# A nanobody against a PqqD family protein from Dyadobacter

Target sequence: MKYQLTSDQISSKVAGETVILNHNKGAYFGLDEVGVLIWDTLEKGPQTIDSLCDVVTQTYDVDMDTCKEDIDSLLKDLISEKLVEEIK

Starting nanobody, numbered sequentially along the chain: QVQLQESGGGLVQAGGSLRLSCAASGSDLRFYDVGWYRQAPGKQRELVAHSPSDGTTNYADSVKGRFTISRDNAKNTVYLQMNSLKPEDTAVYYCNAELRLPGGFSVGYWGQGTQVTVSS

Here is the predicted structure of the unmutated complex.
């Protein structure tokens, strides 16, 4: 399963955090340092959970199983807000 | 989807008081960090009062002792009691609610704003 950013986002960085504006819901979204790394990686093109975990574990000291669980949870939240979508 | 609606703004004499309300629909504010911000013409939006869901309430130095943020969970409403108002308190006041989720993701919302005008 691959994941990609949806096409209607505007994002900017403020003090090292990413703020995402979603025009359709009147909401804004924030990401912490790890979430910003994941978002920046998705900006380069579609990713798998494995490829996202590889990027995160190269930067942060976290075990692979914990990383996969956290990324899966983040992706589900982002999909629920229509910021990310699944592709084959 | 969360919606925030401010009310209670208006014209008031210096030294007077106002109580702003921010009613929420679509979610339970108990789990949100809530706050009041203000923006005067030509200035940046600034924090006035902040009430985290799990922490200590904070106030801007310019309003300490005069303004109080509070919550009524039964009404899903946040208040800003403003006492001893000064002309420099004149601004549009915005309610903010932000939910912090596990994994460092957060979702935030702004109200439409309510005008407060303090005349001398």
């Amino acid at each position: 399963m691959k994941y990609q950013l949806t096409s209607d986002q505007i994002s900017s960085k403020v003090a090292g955090e990413t703020v995402i504006l979603n025009h359709n819901k009147g909401a804004y979204f924030g990401l912490d340092e790890v979430g910003v790394l994941i978002w920046d990686t998705l900006e380069k093109g579609p990713q798998t959970i494995d490829s996202l975990c590889d990027v995160v574990t190269q930067t942060y000291d976290v075990d692979m199983d914990t990383c996969k669980e956290d990324i899966d949870s983040l992706l589900k939240d982002l999909i629920s807000e229509k910021l990310v979508e699944e592709i084959k | 989807q969360v919606q925030l609606q401010e009310s209670g703004g208006g014209l008031v004499q210096a030294g007077g008081s106002l109580r702003l309300s921010c009613a929420a629909s679509g979610s339970d504010l108990r789990f949100y960090d809530v706050g009041w911000y203000r923006q005067a013409p030509g200035k940046q939006r600034e924090l006035v009062a902040h009430s985290p869901s799990d922490g200590t309430t904070n106030y801007a130095d310019s309003v300490k002792g005069r303004f109080t943020i509070s919550r009524d969970n039964a009404k899903n409403t946040v208040y800003l009691q403003m006492n001893s108002l000064k002309p420099e308190d004149t601004a549009v006041y915005y309610c903010n609610a932000e939910l912090r989720l596990p994994g460092g993701f957060s979702v935030g919302y702004w109200g439409q704003g309510t005008q407060v005008t303090v005349s001398s």

All structures and outcomes here are predicted by computation, and none has been measured in an experiment.

## CDR3 against the target's helices

The first candidate swaps G to M at position 103, in the nanobody's CDR3, where the glycine only grazes the target's D32. Computed binding goes up, and this becomes the current lead. M103 lies against the target's V34, I38, C67, D70 and I71, and its backbone hydrogen-bonds to that of G35. Nearby, the binder's L101 and P102 pick up the target's L74 and D70, and its E98 bonds to the target's Y28, although its F105 lets go of F29, D77 and E81. Methionine probably fills a largely nonpolar hollow that glycine leaves empty.

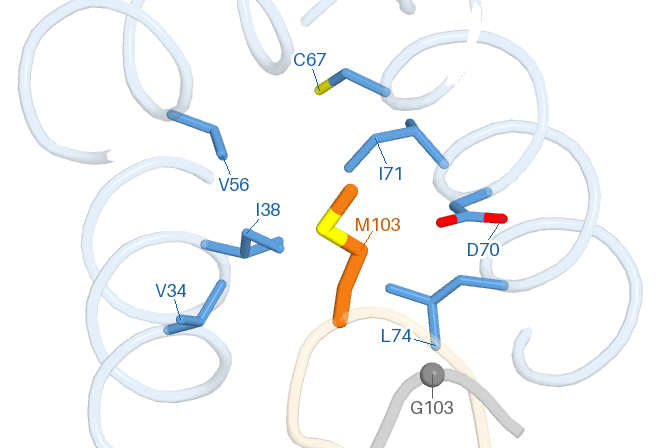
G to M at position 103, with the old side chain in gray, the new one in orange and target residues, including V34, I38, C67 and I71, in blue. Each close-up shows one of several predicted models, with close polar atoms joined by dashes; some don't hold up in repeat predictions, and the text doesn't count them.

Next comes L to R at position 101, where the leucine rests on the target's L74 and D77. The candidate ranks about level with the current lead, so leucine stays. R101 forms a salt bridge with D77 but gives up L74. The binder's F105 regains its earlier contacts, while P102 loses the target's D70 and M103 loses G35 and I38. These gains and losses seem to cancel.

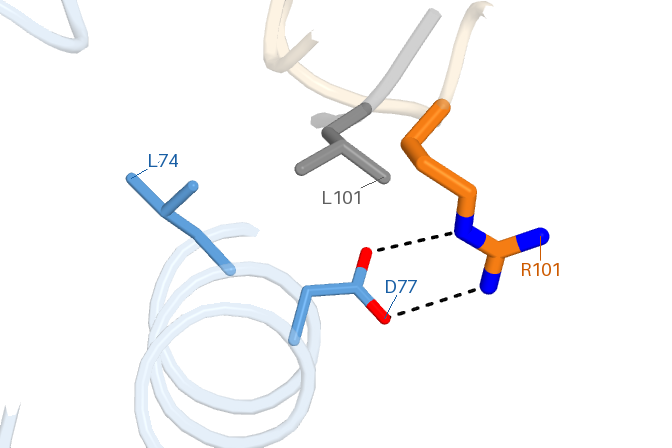
L to R at position 101, beside the target's L74 and D77.

## Along the target's strand

The binder's Y109 touches the target's A27 and hydrogen-bonds to E81. With Y to L at position 109, the design ranks worse. Leucine still reaches A27, but it has no hydroxyl to offer E81, and that missing bond is the likely cost.

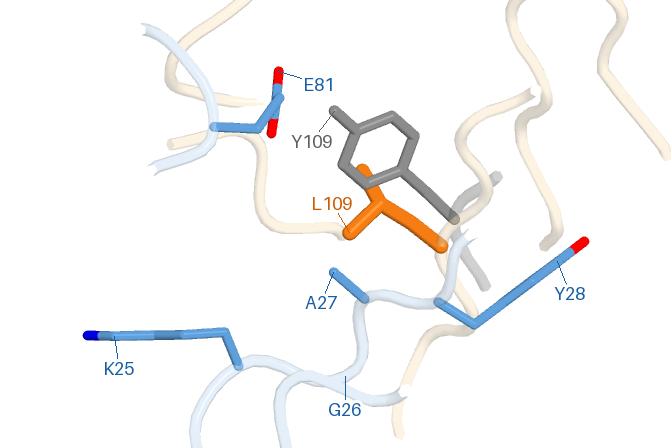
Y to L at position 109, near the target's A27 and E81.

One residue earlier, the glycine pairs backbone to backbone with the target's Y28. Swapping G to D at position 108 sends computed binding sharply down. The backbone bond survives, but the binder's N96 and E98 both lose their hydrogen bonds to Y28, and its L101 comes off the target's L74. The added side chain may disturb the way Y28 sits against the nanobody.

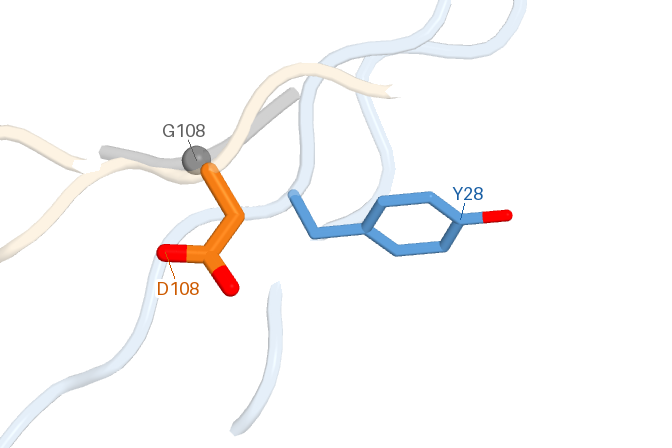
G to D at position 108, with the target's Y28.

G to H at position 108 puts a ring on the same backbone that pairs with Y28. This candidate ranks far below the current lead. Histidine keeps the pairing and even leans on Y28, yet the bonds from the binder's N96 and E98 vanish again. Since histidine is mostly neutral, crowding looks a better explanation than charge.

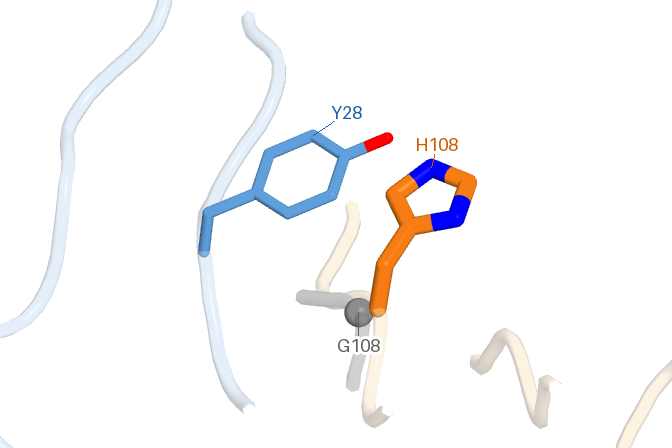
G to H at position 108, with the target's Y28.

## The helical hollow and the neighboring strand

The binder's M103 sits among the target's V34, I38, C67, D70 and I71. The swap is M to F at position 103, and computed binding goes down. Phenylalanine retains those neighbors and adds V56, but the binder's F105 loses the target's W39. A rigid ring may be harder to seat here than a flexible chain.

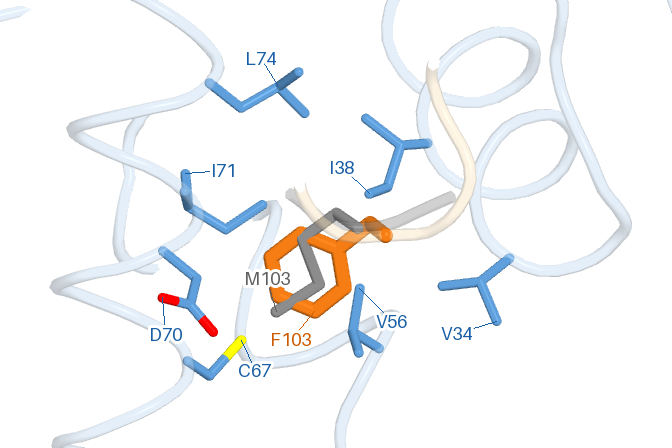
M to F at position 103, among the target's V34, I38, V56, C67 and I71.

V to I at position 107 lengthens a side chain that lies on the target's F29. The ranking hardly moves, and valine is retained. Isoleucine touches A27 and E81 as well as F29, but the extra contact apparently adds little.

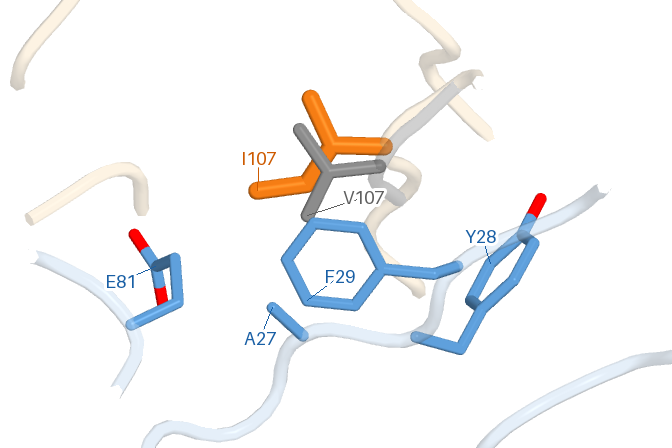
V to I at position 107, by the target's A27, F29 and E81.

G to S at position 108 adds a small polar side chain where the glycine backbone meets the target's Y28. The design ranks worse, though by less than with aspartate or histidine. Once more the backbone bond holds while the binder's N96 and E98 lose Y28. A milder penalty for a smaller residue suggests there is little room for any side chain.

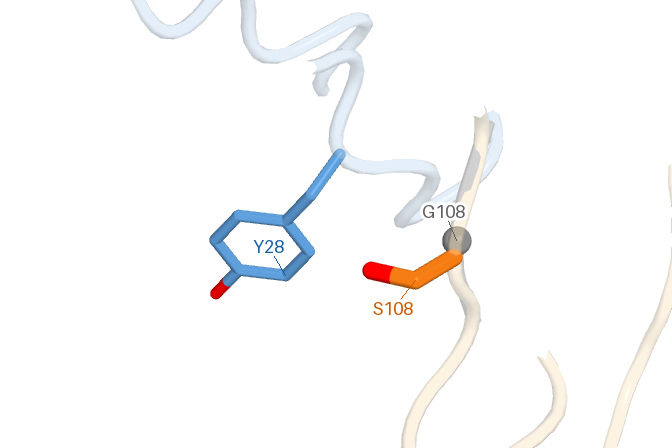
G to S at position 108, with the target's Y28.

## The nonpolar core and its rim

In the current lead, the binder's F105 nestles among the target's L31, G35, I38, W39, L74 and L78. After F to Y at position 105, computed binding drops steeply. Tyrosine keeps L31 and L74 and picks up F29, but loses the rest. The binder's S106 gains a hydrogen bond to the target's G30, while its L101 loses L74 and D77 and its Y109 loses the bond to E81. A hydroxyl is costly to bury without a partner, which may be why the ring sits differently.

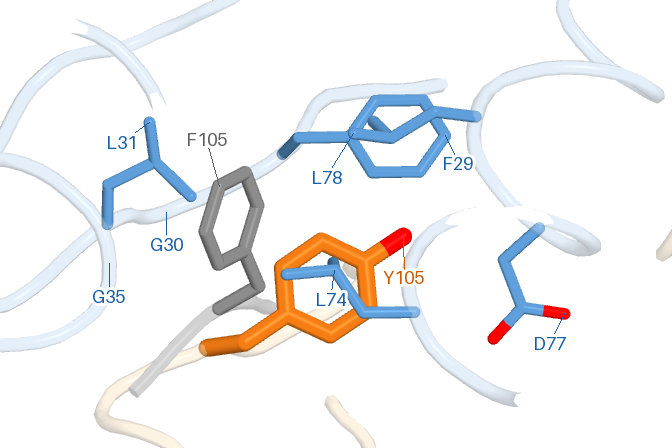
F to Y at position 105, near the target's F29, L31, L74 and L78.

M to W at position 103 places the largest side chain where methionine meets the target's V34, I38, C67, D70 and I71. It ranks below the current lead. Tryptophan extends to V56, V62 and L74, but the binder's P102 slips off the target's D70. As with phenylalanine, wider contact comes at a neighbor's expense, suggesting that a bulky ring strains the loop's fit.

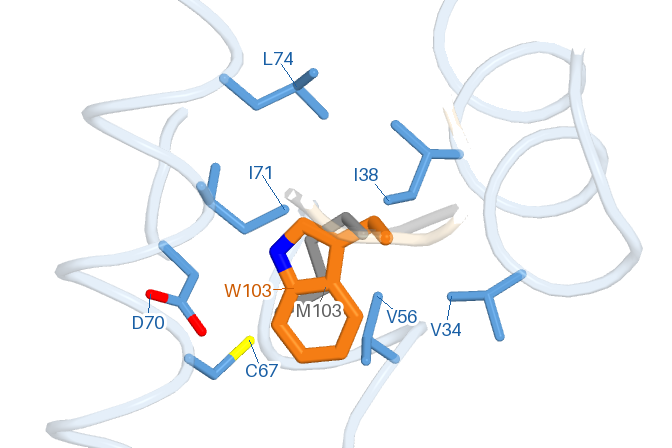
M to W at position 103, among the target's V34, I38, V56, I71 and L74.

Y to R at position 109 replaces the tyrosine that touches the target's A27 and bonds to E81. Computed binding falls. Arginine stays on A27 but bonds to the backbone of K25 and makes no salt bridge with E81. The binder's Q1 now touches E81, and its E98 loses the bond to the target's Y28. Both replacements at 109 forfeit the hydrogen bond to E81, which points to its value.

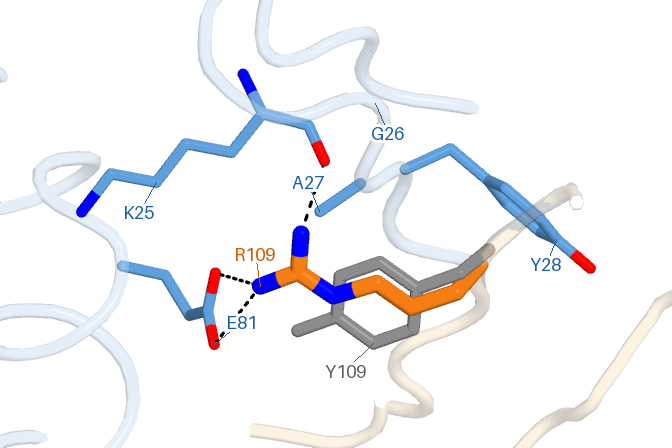
Y to R at position 109, near the target's K25, A27 and E81.

The binder's P102 rests against the target's D70. With P to R at position 102, the candidate ranks much the same, and proline remains. Arginine makes a salt bridge with D70 and also touches S73. As at 101, a charge pair brings no net benefit, perhaps because water competes for it at the rim.

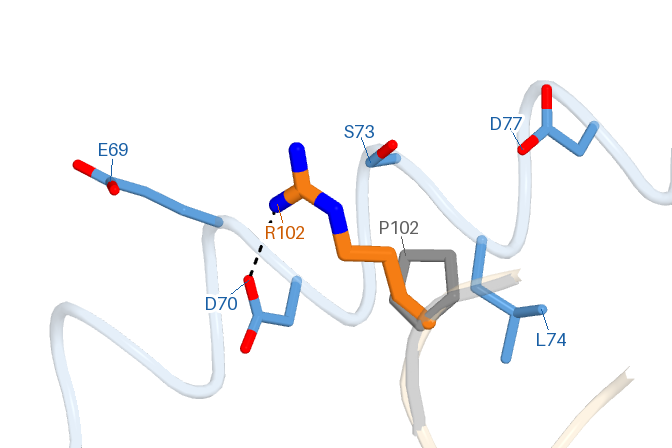
P to R at position 102, beside the target's D70 and S73.

F to I at position 105 trades the ring lying among the target's L31, G35, I38, W39, L74 and L78 for a branched aliphatic chain. The result ranks far worse. Isoleucine holds L31, G35 and L74 but falls short of I38, W39 and L78. Being nonpolar is seemingly not enough if the pocket is left underfilled.

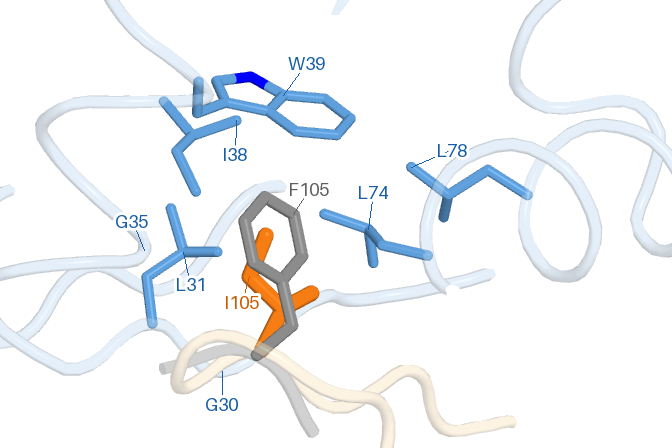
F to I at position 105, with the target's L31, G35, W39, L74 and L78.

F to W at position 105 puts a double ring in that same pocket between the target's L31, W39, L74 and L78. Computed binding rises, and the candidate takes over as the current lead, with both M103 and W105. Tryptophan gives up I38, keeps phenylalanine's other neighbors and reaches L21, F29 and L83. The binder's S106 also gains a hydrogen bond to the target's G30 backbone, and its V107 touches E81. The broad ring probably fills the pocket more completely.

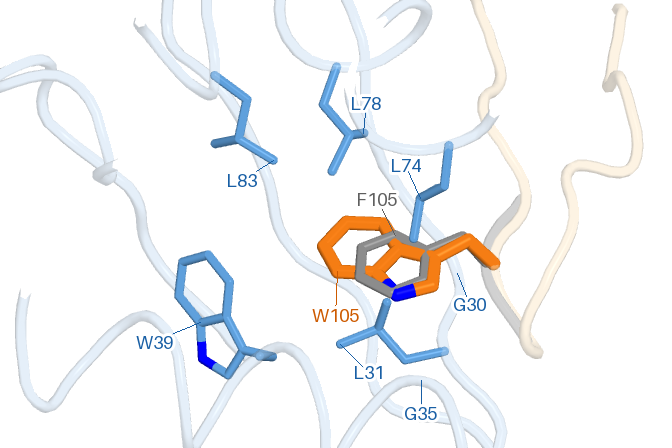
F to W at position 105, among the target's L31, W39, L74, L78 and L83.

## Around the CDR3 turn

Between M103 and W105, the binder's glycine makes a backbone hydrogen bond with the target's D32. G to A at position 104 adds only a methyl group. The design ranks far worse. No reliable bound arrangement is predicted, so there are no contacts to explain the drop. The turn may need a backbone shape, or a closeness to the target, that only glycine allows.

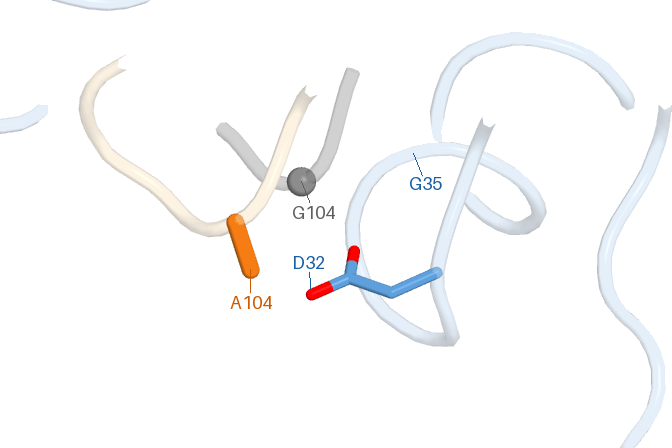
G to A at position 104, by the target's D32 and G35.

The next swap is S to Y at position 106, where serine bonds to the target's G30 backbone through both its own backbone and its hydroxyl. Computed binding goes down. Tyrosine keeps the backbone pairing and lies on G30, but the side-chain bond is gone. The binder's V107 also leaves the target's E81, while its Q1 touches K25. Serine's short reach likely places a hydroxyl where tyrosine cannot.

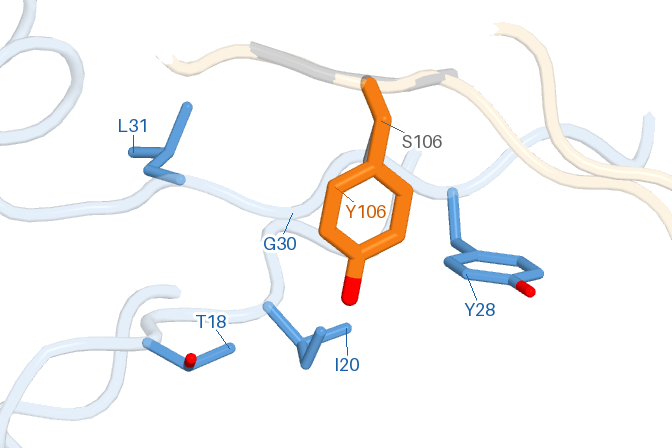
S to Y at position 106, near the target's Y28, G30 and L31.

P to W at position 102 replaces the proline lying against the target's D70. This one ranks well below the current lead, by a large margin. Tryptophan still touches only D70. The binder's M103 shifts from the target's C67 toward V56, its L101 loses L74 and its W105 loses L83. Because arginine is tolerated here in the earlier lead, the bulky ring is a likelier cause than the loss of proline.

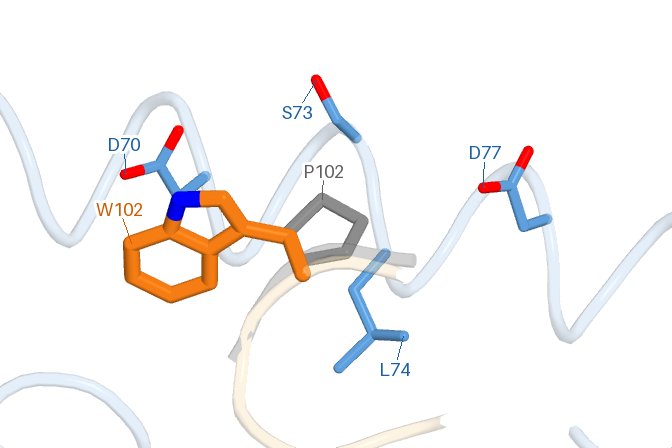
P to W at position 102, near the target's D70, S73 and L74.

## What the target wants

The best design overall carries G to M at position 103 and F to W at position 105. It ranks far better than the start, and its interface is predicted with confidence.

Final nanobody: QVQLQESGGGLVQAGGSLRLSCAASGSDLRFYDVGWYRQAPGKQRELVAHSPSDGTTNYADSVKGRFTISRDNAKNTVYLQMNSLKPEDTAVYYCNAELRLPMGWSVGYWGQGTQVTVSS

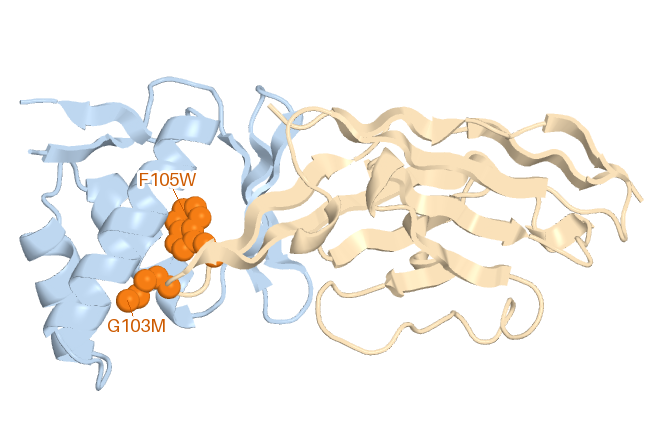
The whole final complex, with the target in pale blue, the binder in pale orange and the changed side chains, M103 and W105, as orange spheres.

The predictions favor a CDR3 that anchors nonpolar side chains against the target's helices while pairing its backbone along the target from Y28 to D32. Binder position 103 does best with flexible methionine, in the hollow lined by the target's V34, I38, C67 and I71, and less well with aromatic rings. Position 105 does best with tryptophan, in the pocket around the target's L31, W39, L74 and L78, where isoleucine and tyrosine both fare badly.

Around those anchors, the predictions favor glycine at binder positions 104 and 108, the latter apparently leaving the target's Y28 free to bond with the binder's N96 and E98. They also favor serine at 106 for the target's G30 backbone, and tyrosine at 109 for its E81. Position 107 accepts valine or isoleucine, and arginine at 101 or 102 is tolerated without computed gain. The things to avoid are side chains on those glycines and large rings at 102, 103 or 106.